Biochemist: The target is 1,4-dihydroxy-2-naphthoyl-CoA hydrolase from Bacteroidota.

Target sequence: MIEHLGIEFLEVHPEYFTARMPVDHRTKQPFGLLHGGASVVLAETMGSIATMLVAKDPETMKAVGVEINANHLKAVREGWVIGTCSPIRIGRTMHVYDIKIHNEQGDLVCVSRLTVAILSA

Starting minibinder: PSKQEQLKAVLAQIASYAEQELAEWMRENGKDDGDGDDMFRAMDKAYKKNLKLSKRARRLAKEIVAEQ

Co-folded model of the target and the binder:
Amino acid sequence: MIEHLGIEFLEVHPEYFTARMPVDHRTKQPFGLLHGGASVVLAETMGSIATMLVAKDPETMKAVGVEINANHLKAVREGWVIGTCSPIRIGRTMHVYDIKIHNEQGDLVCVSRLTVAILSA
Amino acid sequence: PSKQEQLKAVLAQIASYAEQELAEWMRENGKDDGDGDDMFRAMDKAYKKNLKLSKRARRLAKEIVAEQ
């Protein structure tokens, strides 16, 4: 859940938007590092927001997450991670998003790609 | 408040409704924890149940982008 994981929305820009998520007991795995699953939740949350914000016919469309992948590149023990969601493609029936997650030092900790199908209601 | 701050507040409200949707779904389906796919589904449901907020978020985002 977004509130339970501490996800905070930051800013919207023409080509991307940002959010952050704390690295704490809510998002950590048993050994004290940021859980890969929490990173995926951040990515899916950001992609769903991006889809809602850019959809042409929001009242009549249904958005379905059809695929997500993620590569976890660096461990994080504390602080925050910052997600940046950018569209790769905004098509009539399909949106593809790039989500990069960095630590507070600017190191890339996760890369993700989300595919969303756009269906008529 | 700035348009960015207004948008953050609207998105937080929508996310709060998504949290309620996810919690209800997990309870009904006997799941201990939601994953990213469950969260995407909950967010989509929250947008549709809260069209006034969703439309306001979209308008704010477009205005912010247009000013940059």

All structures and outcomes here are computed predictions, untested by experiment.

What does Y47F+V65I do to the binder?

Structural biologist: It is predicted to boost binding. In helix 2, Y47 hydrogen-bonds to target S48 and I49; F47 gives up those bonds and rests against target S48, I49 and M52. In helix 3, I65 keeps valine's contact with target P14 and adds H13. Better nonpolar packing may explain the gain, though either replacement could be responsible. This mutant becomes the template.

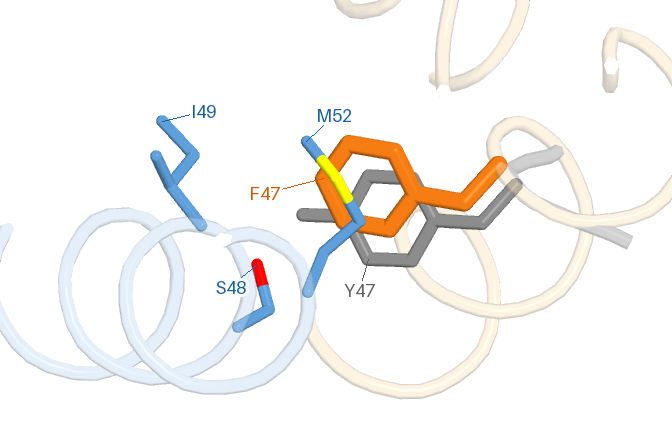
Y47F is shown with the old side chain gray, the new one orange, and target S48, I49 and M52 blue. Throughout, dashed lines are the polar contacts of just the one model drawn; a bond that most other predictions lack is treated as absent in the text.

Biochemist: What about G36Y+K55Y?

Structural biologist: Predicted affinity is essentially unchanged, so the template stays. In helix 2, Y36 lies against target G37 and V41, where glycine made little contact. In helix 3, Y55 trades lysine's salt bridge with target E59 for a hydrogen bond to target D57 and contact with P58. Gains and losses may cancel.

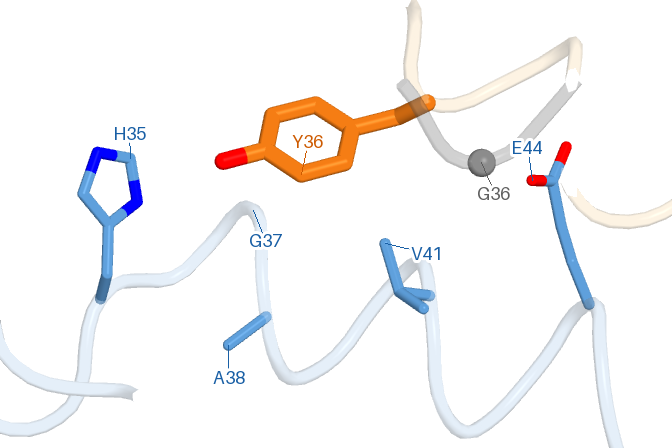
G36Y is shown near target G37, V41 and E44.

Biochemist: And L11R+A23D?

Structural biologist: That brings a large predicted loss, and the complex cannot be modelled reliably. Both positions are in helix 1. The template's L11 nestles against target F9 and I49, while A23 has no consistent partner. Forcing a charge into that hydrophobic patch is a plausible cause, but the aspartate may contribute.

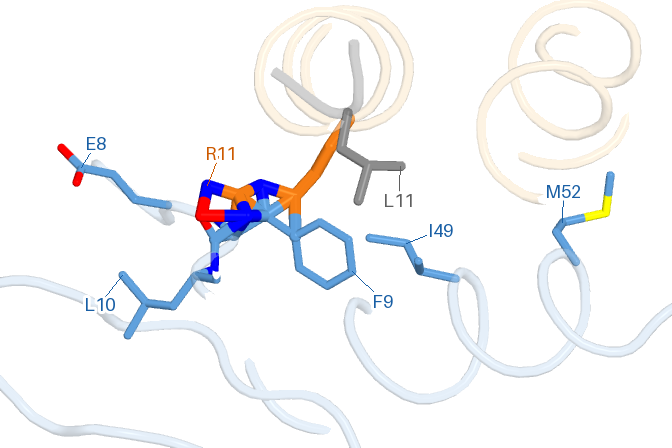
L11R is shown with target F9, I49 and M52.

Biochemist: How does K55R fare alone?

Structural biologist: It makes no appreciable difference to predicted binding and is not kept. Arginine preserves lysine's positive charge and its salt bridge with target E59, so it seems to do the same job.

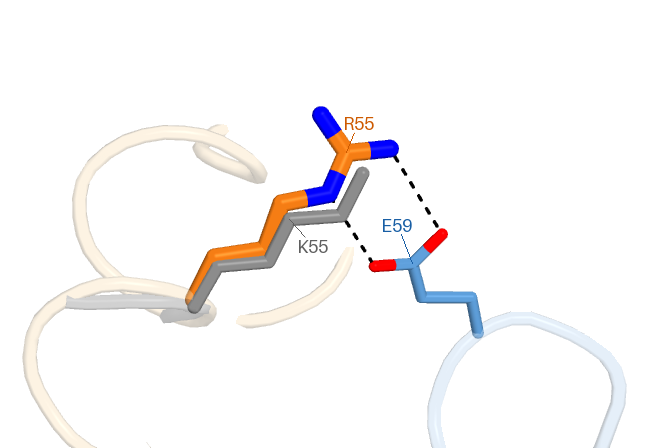
K55R is shown beside target E59.

Biochemist: What happens with A15M?

Structural biologist: Predicted affinity is higher. The template's alanine, in helix 1, makes no lasting contact, whereas methionine reaches target I7. Its long, flexible, nonpolar side chain probably fills unused space. Elsewhere, binder D33 gains a hydrogen bond to the backbone of target I2. The template now carries A15M+Y47F+V65I.

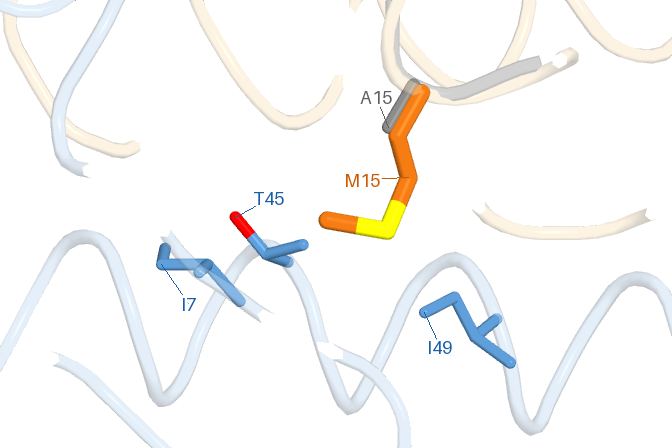
A15M is shown among target I7, T45 and I49.

Biochemist: What does D37A+I65V do?

Structural biologist: Predicted binding holds level, and the template stands. Alanine removes a helix 2 negative charge close to target E44, while the return to valine loses target H13 but keeps P14. Relieved repulsion might offset lost packing, or both effects might be small.

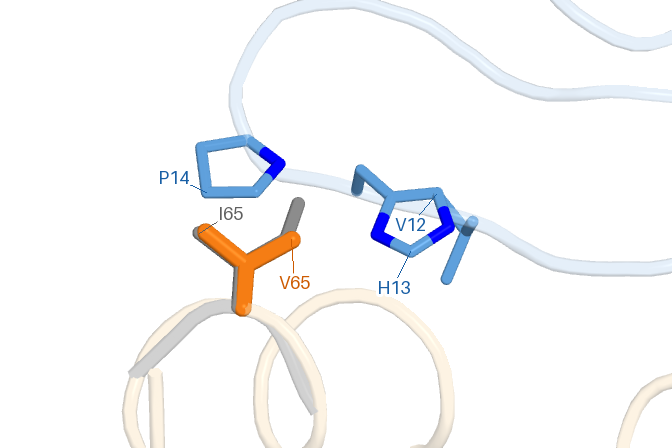
I65V is shown with target V12, H13 and P14.

Biochemist: And the binder replacement D44E?

Structural biologist: It is neutral in the predictions and is not adopted. This helix 2 aspartate only grazes target K62 and A63. The longer glutamate contacts target M52 and A63, hydrogen-bonding to the latter's backbone. However, binder K8 loses its salt bridge with target E8, which may cancel any benefit.

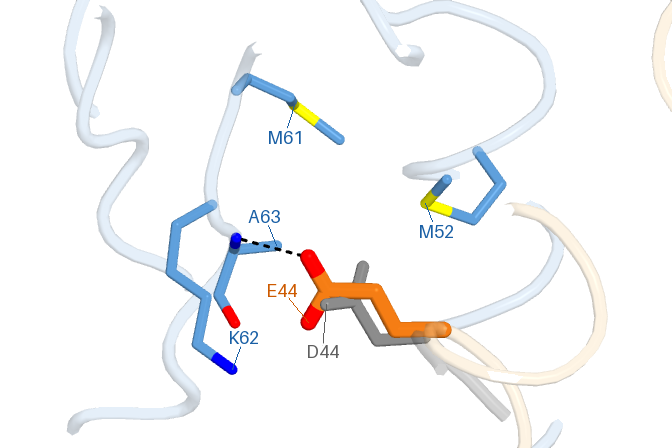
D44E is shown near target M52, K62 and A63.

Biochemist: How about R58M?

Structural biologist: Predicted affinity stays about the same, as does the template's arginine. From helix 3, R58 lies along target M52, L53 and P58; methionine keeps M52 and P58 and exchanges L53 for A55. That suggests the site uses the nonpolar length of the side chain more than its charge.

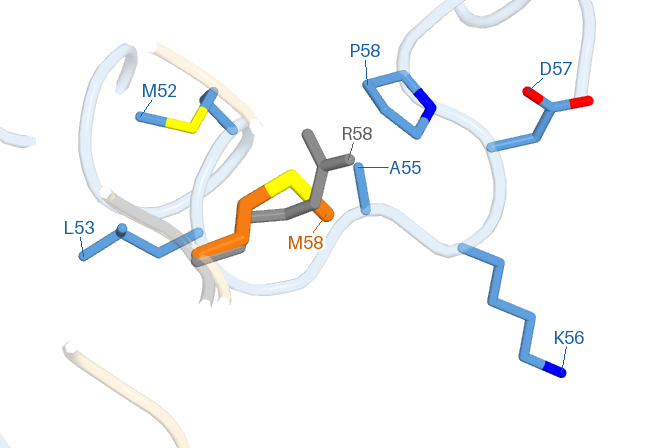
R58M is shown with target M52, L53, A55 and P58.

Biochemist: What comes of E19Q+G36E?

Structural biologist: The pair is predicted to diminish binding. In helix 1, Q19 touches target E3 just as glutamate does. E36 reaches target V40, V41 and E44, but binder M15 and M39 lose target I7 and I2, respectively. An acid beside target E44 may unsettle the fit, though neither replacement is tested alone.

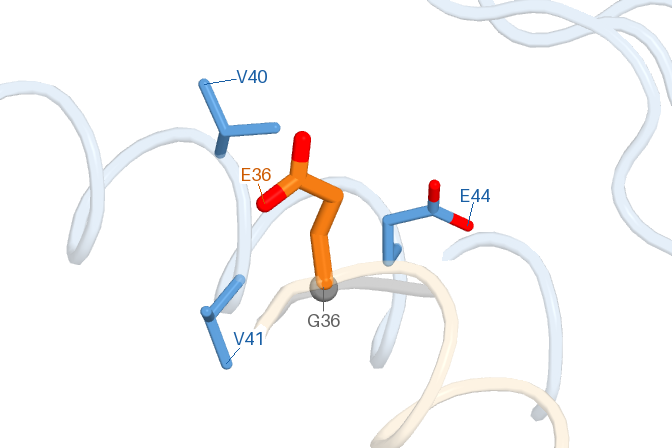
G36E is shown beside target V40, V41 and E44.

Biochemist: And F40L?

Structural biologist: Predicted affinity is lower. F40, in helix 2, sits in a pocket formed by target E44, S48, A63, V64, L114 and V116. Leucine picks up target G65 but loses S48, L114 and V116. It is still hydrophobic, but apparently too short to fill the pocket.

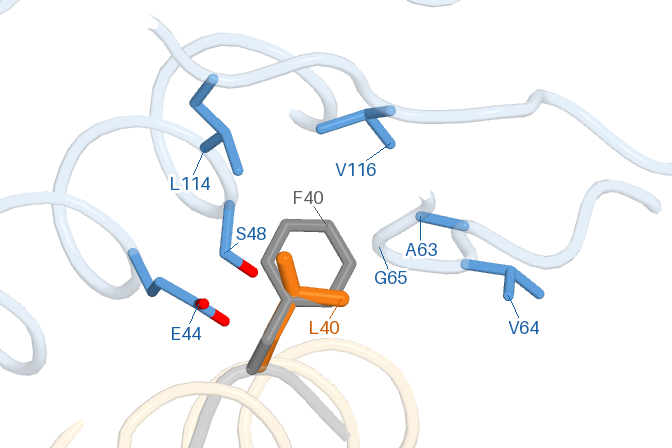
F40L is shown among target E44, A63, V64, L114 and V116.

Biochemist: What is the outcome for G36N+A61I?

Structural biologist: A large predicted loss. N36 meets target E44, and in helix 3, I61 presses against target V12 and L53, which alanine only brushes. Meanwhile, binder K8 loses its salt bridge and D33 its backbone hydrogen bond. Added bulk may push the binder out of position, so new contacts need not mean a better fit.

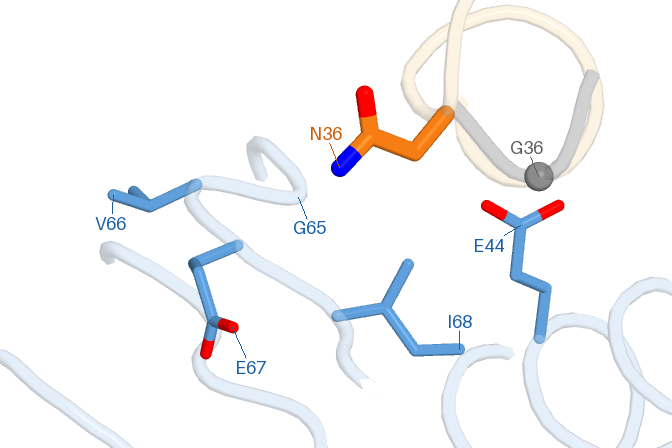
G36N is shown near target E44 and G65 to I68, with the old binder laid onto the new pose.

Biochemist: How does L22M+A57K compare with the template?

Structural biologist: Its predicted affinity is far lower, with no trustworthy bound arrangement to inspect. In the template, helix 1's L22 contacts target I2 and E3, and helix 3's A57 sits at the edge of target L53. Methionine might fit poorly, or lysine might crowd a nonpolar spot, but the cause remains open.

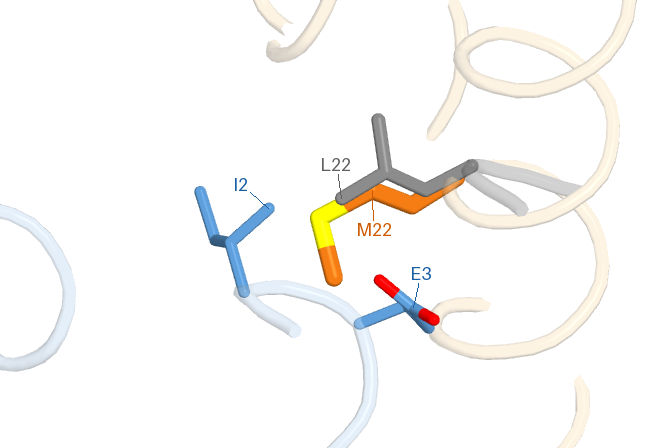
L22M is shown near target I2 and E3, with the mutant laid onto the template's pose.

Biochemist: What about D37P?

Structural biologist: It gives a predicted loss. Proline removes the charge near target E44 and makes no stable contact itself. Alanine was tolerated here alongside I65V, so the likelier problem is proline's constraint on the helix 2 backbone. Binder L22 and D33 also lose their hold on target I2.

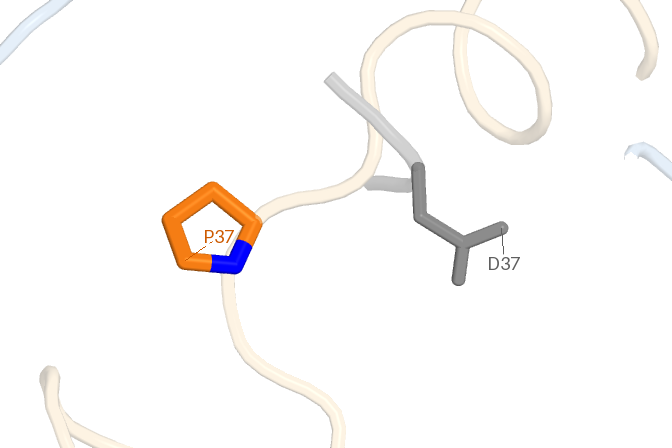
D37P is shown with the old binder laid onto the new pose and no target residue close enough to draw.

Biochemist: And A23M+D44M?

Structural biologist: Binding is predicted to stay much the same, so neither is kept. Binder position 23 switches from target E3 to I2, and M44 reaches target S48, where aspartate only skimmed K62 and A63. Binder L22 and D33 lose their interactions with target I2, so this looks like an even exchange.

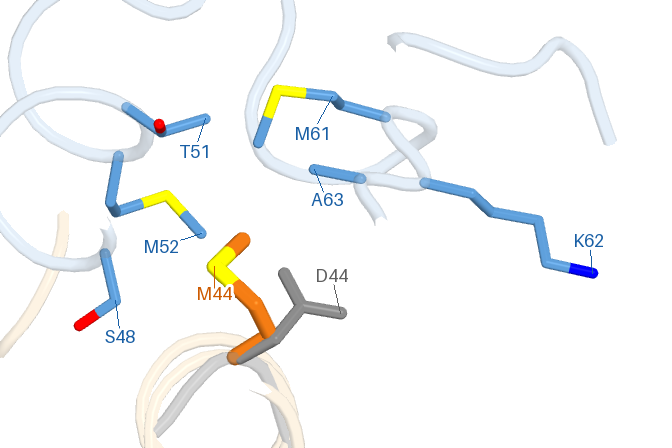
D44M is shown with target S48, M52, K62 and A63.

Biochemist: What does M26I+I64M do?

Structural biologist: It is predicted to diminish binding sharply. Position 26 in helix 1 moves from target E3 to I2, while position 64 in helix 3 keeps touching target V12. Binder Q4 and L7 both lose their grip on that valine, suggesting a disturbance at the start of helix 1 that could stem from either replacement.

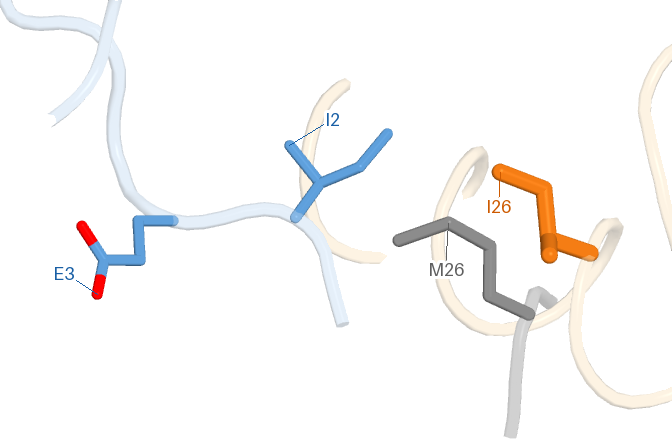
M26I is shown beside target I2 and E3.

Biochemist: How does F40M fare?

Structural biologist: Predicted affinity falls. Methionine reaches target L114 and V116, as phenylalanine does, and adds G65, but loses S48, A63 and V64. Leucine and methionine each cover only part of the pocket, which suggests that it takes the broad aromatic ring to span it.

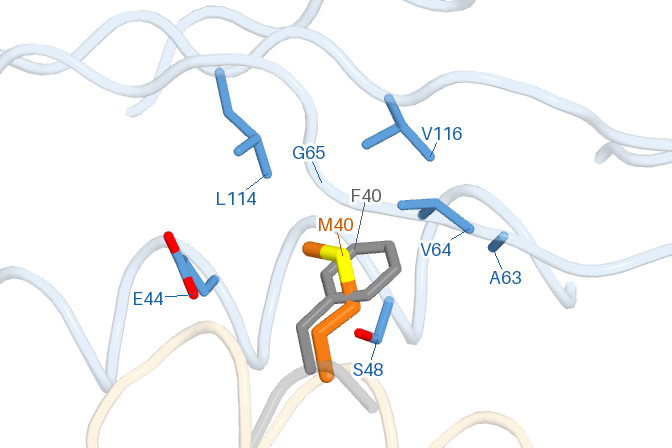
F40M is shown among target S48, A63, V64, L114 and V116.

Biochemist: What happens with Q4M+G36E?

Structural biologist: The predicted loss is large. In helix 1, M4 keeps target E11 and adds F9, but lacks glutamine's hydrogen bond to the backbone of target V12. E36 now lies along target G65 to I68, bonding to the backbone of E67, and binder K8 loses its salt bridge. Both the missing polar anchors and a shifted pose may matter.

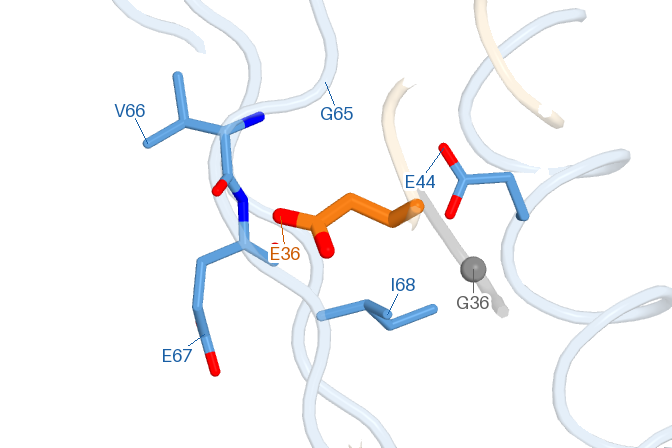
G36E is shown near target E44 and G65 to I68, with the old binder laid onto the new pose.

Biochemist: And L7K+R58K?

Structural biologist: Predicted affinity is much lower, and the binder's placement becomes too uncertain to interpret. The template's L7, in helix 1, covers target F9 and V12, while R58 contacts target M52, L53 and P58. Position 58 tolerated methionine, so a charge at hydrophobic position 7 is the stronger suspect, although K58 is not cleared.

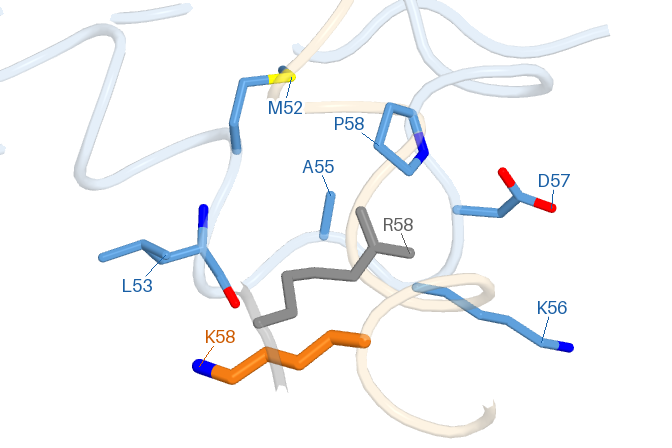
R58K is shown near target M52, L53 and P58, with the mutant laid onto the template's pose.

Biochemist: Which design comes out best overall?

Structural biologist: The template carrying A15M+Y47F+V65I, with a large predicted gain over the start.

Its sequence is: PSKQEQLKAVLAQIMSYAEQELAEWMRENGKDDGDGDDMFRAMDKAFKKNLKLSKRARRLAKEIIAEQ

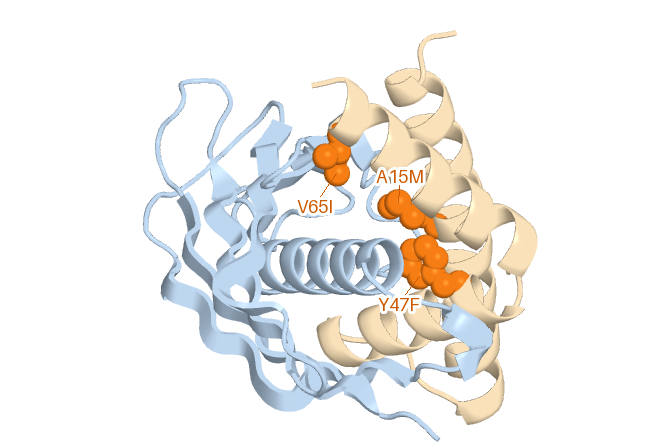
The whole final complex is shown with the target pale blue, the binder pale orange, and side chains that differ from the start as orange spheres.

Biochemist: So what does this target want from a binder?

Structural biologist: The predictions favor a closely fitted nonpolar face across three helices. In helix 1, that means leucines at 7 and 11 around target F9, and a long nonpolar side chain at 15 reaching target I7. In helix 2, they favor phenylalanine at 40 over leucine or methionine, with M43 and F47 against target S48 and I49. In helix 3, a long side chain at 58, arginine or methionine, suits target M52 and P58, while I64 and I65 cover target V12 to P14.

Binder Q4 and D33 add hydrogen bonds to the target backbone, and binder positions 44 and 55 accept several side chains without a predicted gain. The predictions argue against proline at binder position 37. More tentatively, since these came in pairs, they disfavor charges at binder positions 7 and 11, glutamate at 36, extra bulk at 57 and 61, and disturbing Q4, L22, M26 or I64.